Researcher: Which surface of the target does this binder cover?

Modeller: An exposed strand edge and neighbouring loops of a putative Hsp20/alpha crystallin family domain from Angomonas. The structures and outcomes here are model-based predictions, none tested experimentally.

Researcher: The target sequence is: MFDFFMDRGGNFPAMDLLESADSYKLFADMPQVKKEDIKINTEEGNLLCISGKRISNYSNEDQHDIVFNERLFGSFKKCLRLREPINVDGVSAQFQDNVLSVTIPKVQSTKSKSFIDIN

The starting 68-residue minibinder is: GKDDDKYYAALAYLEDGDLMLDVFEDNDGEIEIMSDDLIKSHVKADDIDEAFDKAMKIVKEYLEEKLQ

Here is the predicted structure of the unmutated complex.
């Protein structure tokens, strides 16, 4: 029972987060998730959140007993605190081949405050 | 009924100032576990967003206690 419970925890979607000077990139593996069910939002504390719902491809009407199941199904929301402020308006995402790809620009302070010296 | 209640597992991984909060449906869990790097709780909620809000409250309270 307890080993089974630990095997079900916290592993979907599997994610990679990459960082450069200007942006973050996030990749998430999302088999059996519909694009229209995916939400990307920010929360207080500079959290980037990915949520959705993974649909099981079997049910109890299959007339088979579960011997074991390692795949997580149902609703999920996974949030990561990013260390640098992001430009939410510039976030873009693509969902292709069951992979969510998110590009997340960082805030550039000099760009938000542009003063031009008159020569 | 009682069997219509929805429960969510909430896992918070806390490492070197980083936070990852994982919330997902889990109607079978009943045990709350807290350790140095992992907070695990089950919360009753009508949907994933409510579950997340409850989970964030638990995480914030834990972090405040640990700072004392």
């Amino acid at each position: 029972m307890f080993d089974f419970f630990m095997d079900r925890g916290g592993n979907f979607p599997a994610m990679d987060l990459l960082e450069s000077a200007d942006s973050y990139k996030l990749f998430a593996d999302m088999p059996q998730v519909k694009k229209e069910d995916i939400k990307i939002n920010t929360e207080e504390g500079n959290l980037l959140c990915i949520s959705g719902k993974r649909i099981s491809n079997y049910s109890n009407e299959d007339q088979h007993d579960i011997v074991f199941n390692e795949r997580l199904f149902g609703s999920f929301k996974k949030c990561l605190r990013l260390r640098e402020p992001i430009n939410v308006d510039g976030v873009s995402a693509q969902f292709q081949d069951n992979v969510l790809s998110v590009t997340i620009p960082k805030v550039q302070s000099t760009k938000s405050k542009s003063f031009i010296d008159i020569n | 009924g009682k069997d219509d209640d929805k429960y969510y597992a909430a896992l918070a991984y806390l490492e070197d100032g980083d936070l990852m909060l994982d919330v997902f449906e889990d109607n079978d869990g009943e045990i709350e576990i807290m350790s140095d790097d992992l907070i695990k709780s089950h919360v009753k909620a009508d949907d994933i967003d409510e579950a997340f809000d409850k989970a964030m409250k638990i995480v914030k309270e834990y972090l405040e206690e640990k700072l004392q």

How do they meet?

Modeller: The binder's second strand pairs with the target's, from Ser75 to Arg81, while binder helix residues Ile48, Asp49 and Phe52 gather around target Lys77. Each candidate's substitutions are made in the binder and judged against the reference, the best design so far.

Researcher: If we introduce leucine 11 to isoleucine and methionine 20 to arginine, should we expect improvement?

Modeller: No, expect a decline, with no reliable pose. In the reference, Leu11 grazes target Gly9 and Gly10, and Met20 rests against target Leu80. Arginine may suit that greasy neighbour poorly, but either substitution could be responsible.

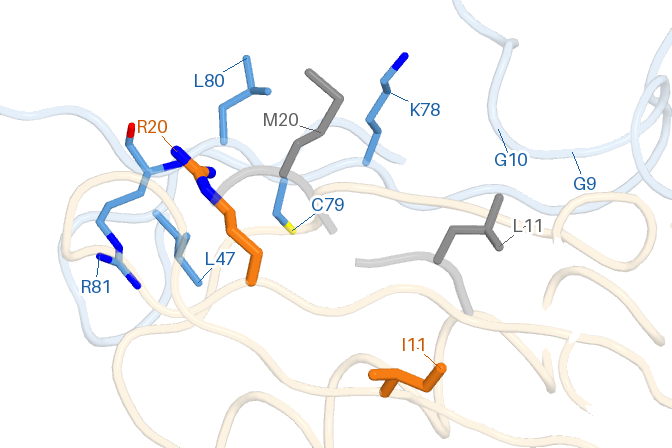
Leucine 11 to isoleucine and methionine 20 to arginine near target Gly9, Gly10 and Leu80, with old side chains gray, new ones orange and target residues blue. The close-ups each come from a single predicted structure, whose polar contacts are dashed; the description keeps to bonds found in a majority of the models.

Researcher: Will isoleucine 33 to glutamate let the binder engage more strongly?

Modeller: No, less strongly, the model predicts, and the pose becomes uncertain. Ile33, on the third strand, has no lasting target contact, so the interface offers no explanation.

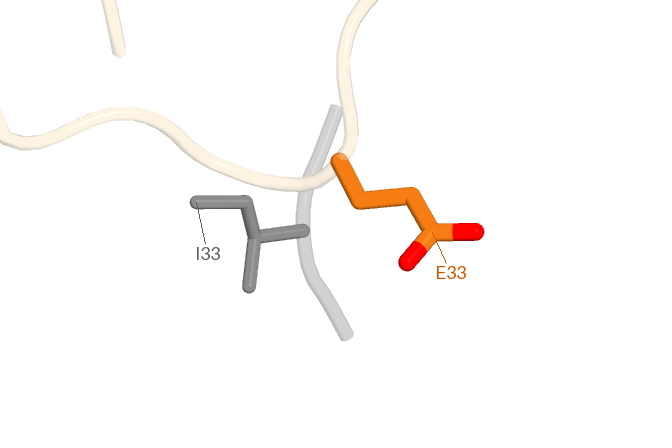
Isoleucine 33 to glutamate, with no target residue close enough to draw.

Researcher: Sort isoleucine 33 to glutamate plus lysine 40 to arginine: stronger binder, weaker or no change?

Modeller: A predicted stronger binder, and our new reference. Glu33 stays off the target, but fourth-strand Arg40 brushes target Asp7, where lysine made no steady contact. Binder Lys60 also gains a salt bridge to target Glu44. Since Glu33 alone does worse, arginine seems to make the difference, at least in this pairing.

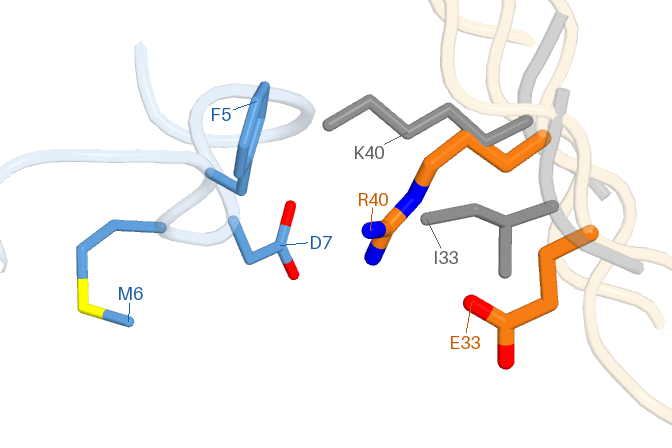
Lysine 40 to arginine and isoleucine 33 to glutamate, with target Phe5, Met6 and Asp7.

Researcher: With phenylalanine 24 to tyrosine and phenylalanine 52 to aspartate, is affinity lost or gained?

Modeller: Predicted affinity drops sharply, and no dependable pose emerges. Phe24 lies against target Gly9 and Leu72, and Phe52 against target Glu43, Lys77 and Cys79. Aspartate removes a broad ring and puts negative charge near Glu43, though tyrosine's hydroxyl could also contribute.

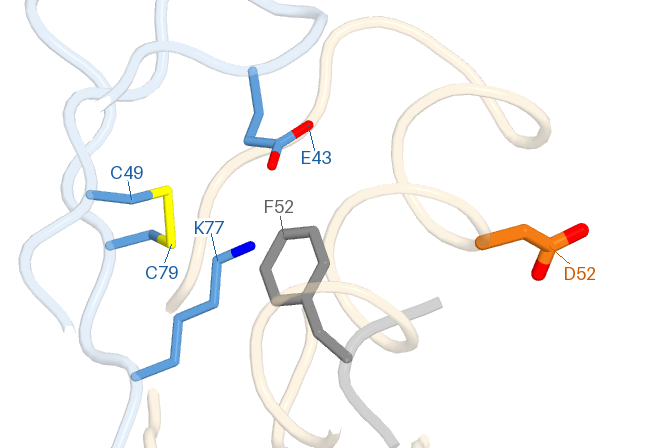
Phenylalanine 52 to aspartate beside target Glu43, Lys77 and Cys79.

Researcher: Would leucine 11 to threonine make binding worse or better?

Modeller: Much worse in the prediction, with no trustworthy pose. First-strand Leu11 only skims target Gray-free Gly9, too little contact to explain that. Both replacements so far branch close to the backbone, which might disturb local packing.

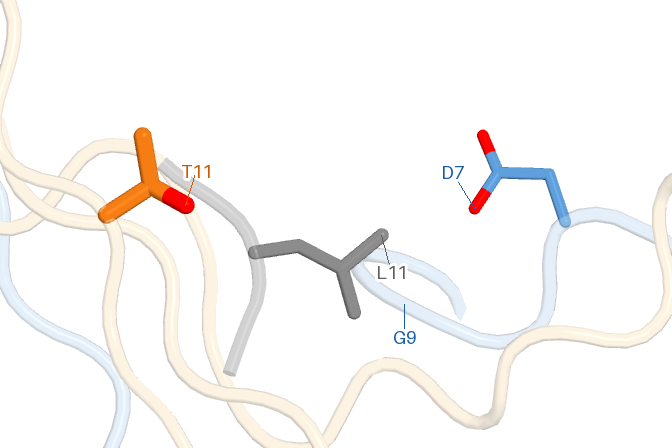
Leucine 11 to threonine near target Asp7 and Gly9.

Researcher: Should we expect improvement from phenylalanine 52 to leucine?

Modeller: No, expect a steep decline and an unresolved pose. Leucine stays hydrophobic, so covering target Glu43, Lys77 and Cys79 apparently needs the ring's size or flat shape.

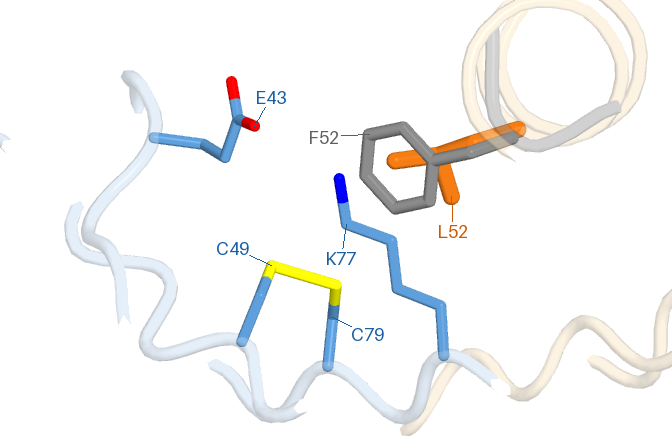
Phenylalanine 52 to leucine beside target Glu43, Lys77 and Cys79.

Researcher: Will phenylalanine 24 to methionine let it engage more strongly?

Modeller: Yes, far more strongly by prediction, making this the reference. The ring touches target Gly9 and Leu72, whereas methionine reaches Asn11, Phe12, Arg54, Leu72, Phe73 and Phe76. Its flexible chain probably fits among these largely hydrophobic residues better than a rigid ring. Binder Ala9 and Asp22 gain hydrogen bonds to target Asn11, although some helix contacts go, including Lys60's salt bridge.

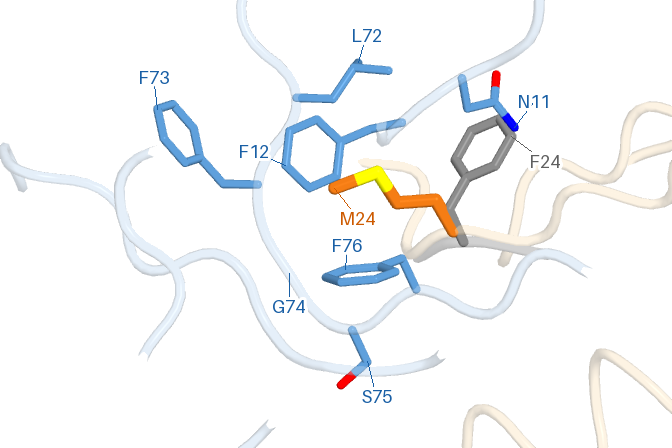
Phenylalanine 24 to methionine among target Asn11, Phe12, Leu72, Phe73 and Phe76.

Researcher: Which bin takes tyrosine 8 to asparagine: stronger, weaker or unchanged?

Modeller: Much weaker, as modelled, with no convincing pose. First-strand Tyr8 makes no steady target contact, so any role in supporting the binder's fold is a guess.

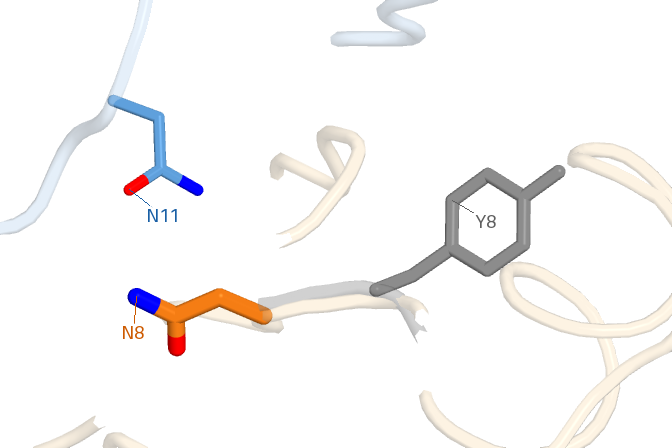
Tyrosine 8 to asparagine near target Asn11.

Researcher: Does leucine 19 to glutamate lose or gain affinity?

Modeller: It loses a great deal of predicted affinity, and the pose is undetermined. Leu19 pairs backbones with target Arg81 and leans against it. Glutamate might attract arginine, but hydrophobic packing seems to matter more here.

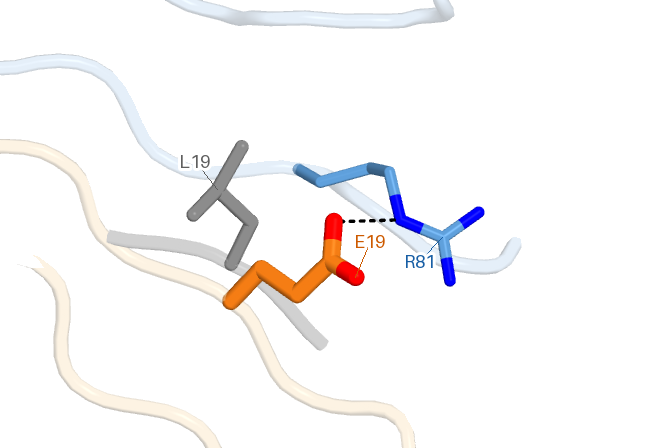
Leucine 19 to glutamate beside target Arg81.

Researcher: Would aspartate 22 to tryptophan with glutamate 25 to asparagine be worse or better?

Modeller: Worse, by prediction, and the pose shifts. Tryptophan adds packing against target Gly9 and Leu72, but gives up aspartate's hydrogen bond to Asn11 and salt bridge to Lys78. Asn25 keeps the backbone pairing with target Ser75 but loses glutamate's other hydrogen bonds there. Either loss could matter.

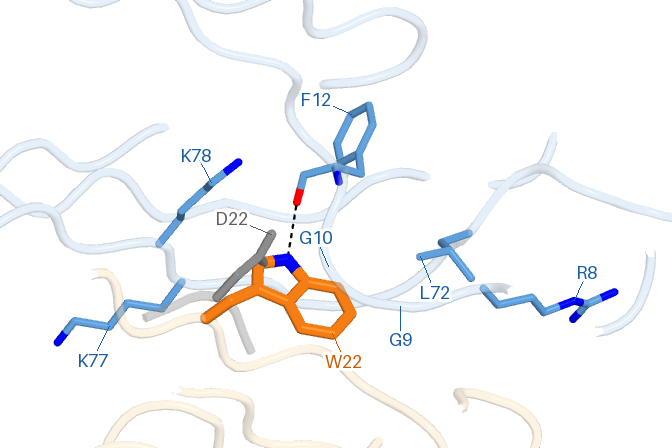
Aspartate 22 to tryptophan near target Gly9, Gly10, Phe12, Leu72 and Lys78.

Researcher: If we introduce aspartate 16 to asparagine and glutamate 33 to arginine, should it improve?

Modeller: No, expect a large decline, without a settled pose. Loop residue Asp16 just reaches target Arg83, and Glu33 has no steady contact. Both substitutions make the binder more positive, perhaps unhelpful against this basic edge, but their effects can't be separated.

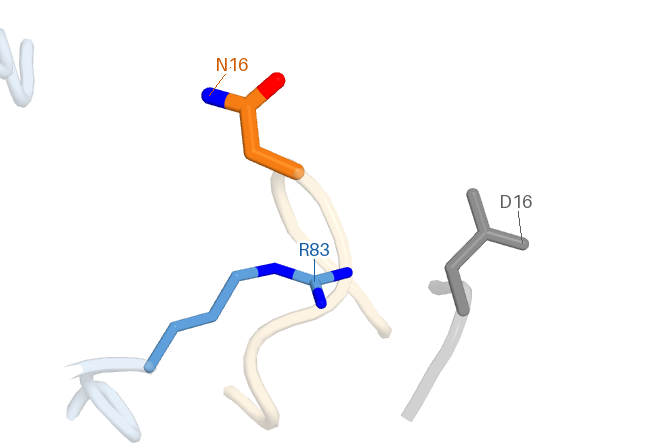
Aspartate 16 to asparagine near target Arg83.

Researcher: Will aspartate 22 to glutamine strengthen engagement?

Modeller: Yes, stronger engagement is predicted, and this becomes the reference. Aspartate hydrogen-bonds to the backbone of target Asn11 and Phe12, while the longer glutamine bonds to Gly10 and Phe12. It still lies against target Lys78, without the salt bridge. Binder Asp26 gains a bridge to target Arg8, while Ala9 loses its bond to Asn11. Fitting this loop may count for more than charge.

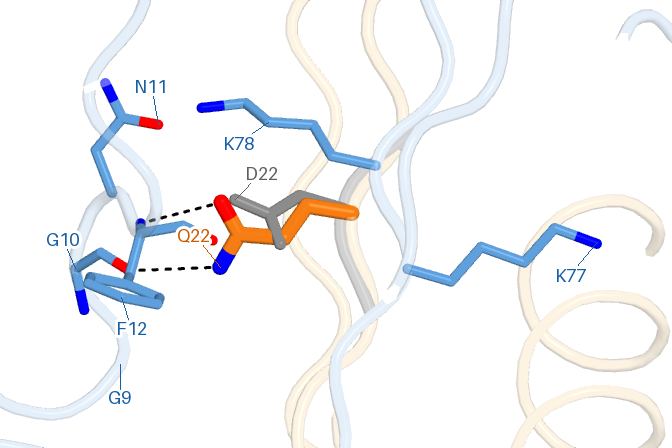
Aspartate 22 to glutamine with target Gly10, Asn11, Phe12 and Lys78.

Researcher: Sort tyrosine 8 to asparagine plus valine 23 to alanine: stronger, weaker or unchanged?

Modeller: A far weaker predicted binder, with no credible pose. Tyr8 has no steady contact, and Val23 pairs backbones with target Lys77. Asn8 was already damaging alone, so this says little about alanine.

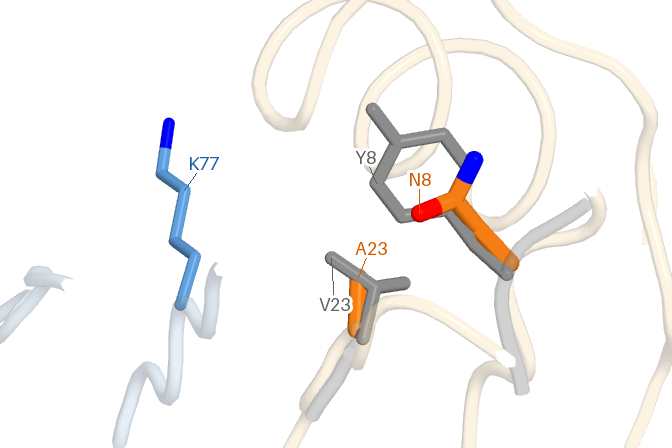
Valine 23 to alanine and tyrosine 8 to asparagine, with target Lys77.

Researcher: Is affinity lost or gained with aspartate 18 to serine?

Modeller: Predicted affinity falls heavily, leaving the pose uncertain. Asp18 forms a salt bridge with target Arg83, which short, neutral serine cannot reproduce. That bridge probably anchors this end of the strand.

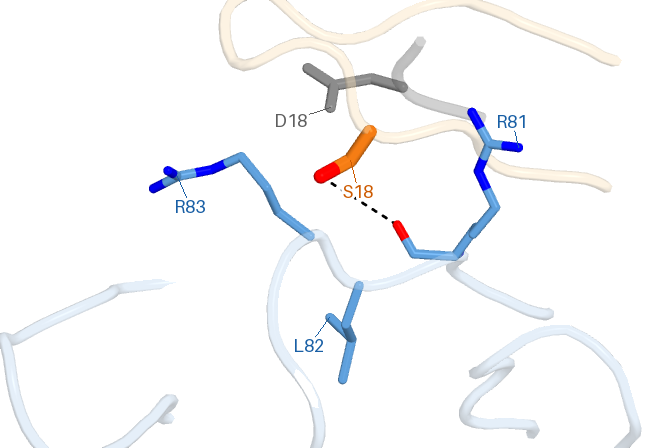
Aspartate 18 to serine near target Arg81, Leu82 and Arg83.

Researcher: Would leucine 38 to phenylalanine make binding worse or better?

Modeller: Worse, the model suggests. Neither side chain at this fourth-strand position steadily touches the target. Binder Glu25 loses a hydrogen bond to target Ser75, but the contacts don't reveal why.

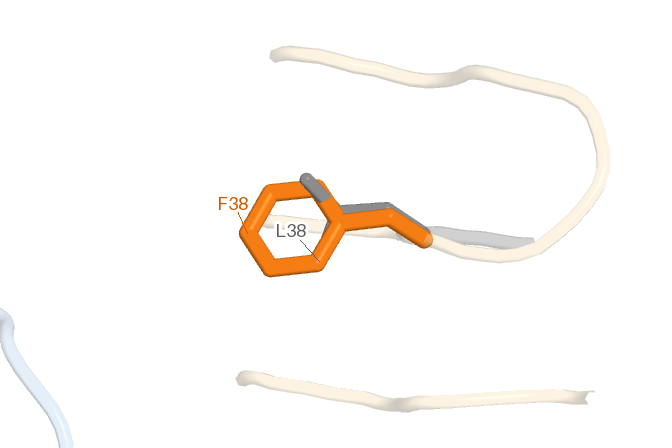
Leucine 38 to phenylalanine, with no target residue close enough to draw.

Researcher: Should we expect improvement from leucine 19 to alanine with methionine 56 to asparagine?

Modeller: No, expect a major decline. Ala19 keeps the backbone bond to target Arg81 but loses the packing, and helix residue Asn56 loses methionine's faint touch on target Leu47. Binder Asp18's bridge to Arg83 also disappears. This fits a need for hydrophobic bulk at 19, without isolating it.

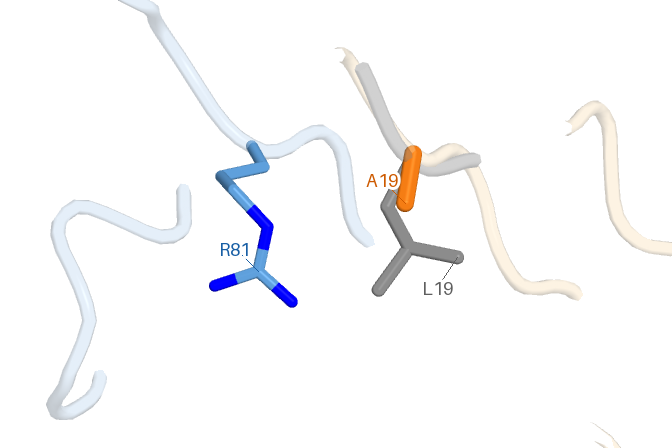
Leucine 19 to alanine beside target Arg81.

Researcher: Will valine 23 to alanine alone let it engage more strongly?

Modeller: No, far less strongly by prediction, and no reliable pose appears. Val23's bond to target Lys77 uses backbone atoms that alanine also has. Valine favors strands more than alanine does, so it may hold the pairing in shape.

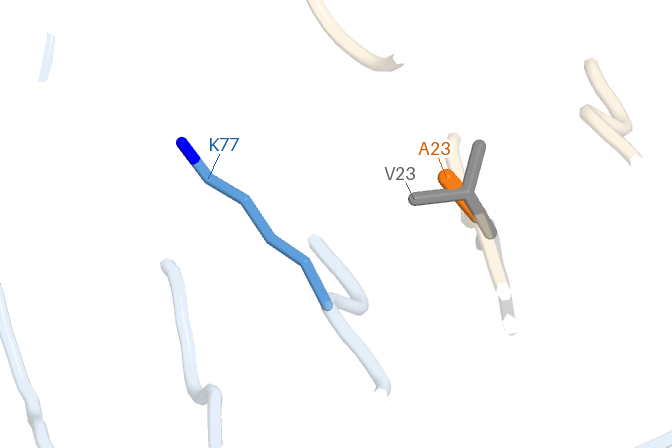
Valine 23 to alanine beside target Lys77.

Researcher: Which bin takes leucine 21 to methionine with leucine 38 to phenylalanine?

Modeller: Much weaker, as computed. Met21 retains leucine's backbone bond to target Cys79, and Phe38 newly meets target Phe4. However, binder Met24 loses target Arg54, and binder Asp26 loses Arg8 and Leu72. Phe38 alone costs less, suggesting methionine adds harm in this combination.

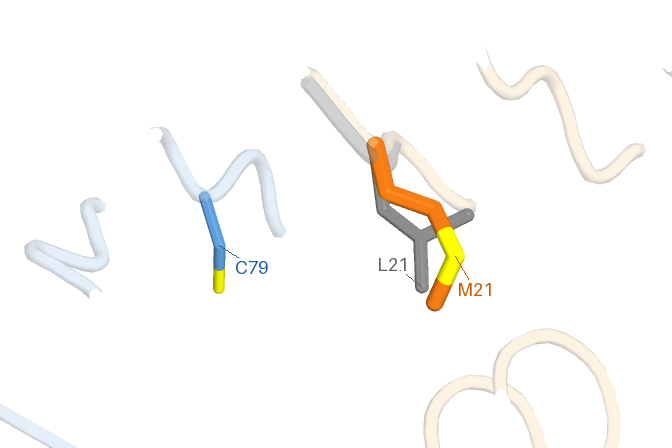
Leucine 21 to methionine beside target Cys79.

Researcher: Which design is best overall?

Modeller: The one carrying isoleucine 33 to glutamate, lysine 40 to arginine, phenylalanine 24 to methionine and aspartate 22 to glutamine. It is predicted to be far better than the start, with a confidently modelled interface: GKDDDKYYAALAYLEDGDLMLQVMEDNDGEIEEMSDDLIRSHVKADDIDEAFDKAMKIVKEYLEEKLQ

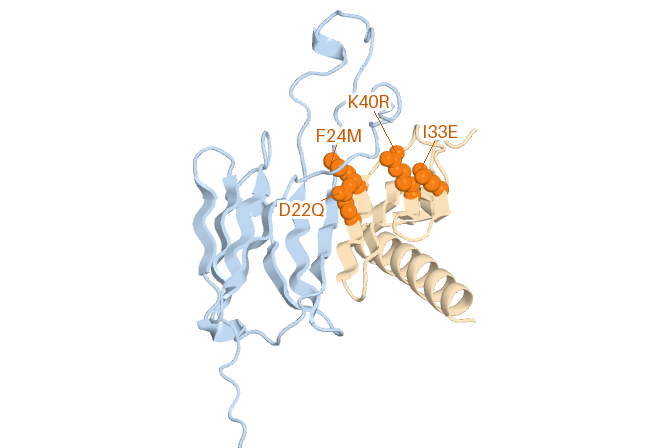
The final complex, with the target pale blue, the binder pale orange and side chains differing from the start as orange spheres.

Researcher: What does this target want from a binder?

Modeller: The predictions favor a strand pairing with target Arg81, Cys79, Lys77 and Ser75 through binder Leu19, Leu21, Val23 and Glu25. They favor flexible, hydrophobic methionine at binder position 24, among target Phe12, Leu72, Phe73 and Phe76, and neutral, hydrogen-bonding glutamine at 22, against the loop backbone. Binder Phe52 supplies an aromatic face against target Lys77 and Cys79. Acidic side chains meet the target's basic ones: binder Asp18 with Arg83, Asp49 with Lys77, and Asp26 and Asp28 with Arg8.

They disfavor shrinking binder positions 23 or 52, charging 19, or neutralizing 18. They also favor leaving binder Tyr8, Leu11 and Leu38 alone, even though these touch the target little or not at all.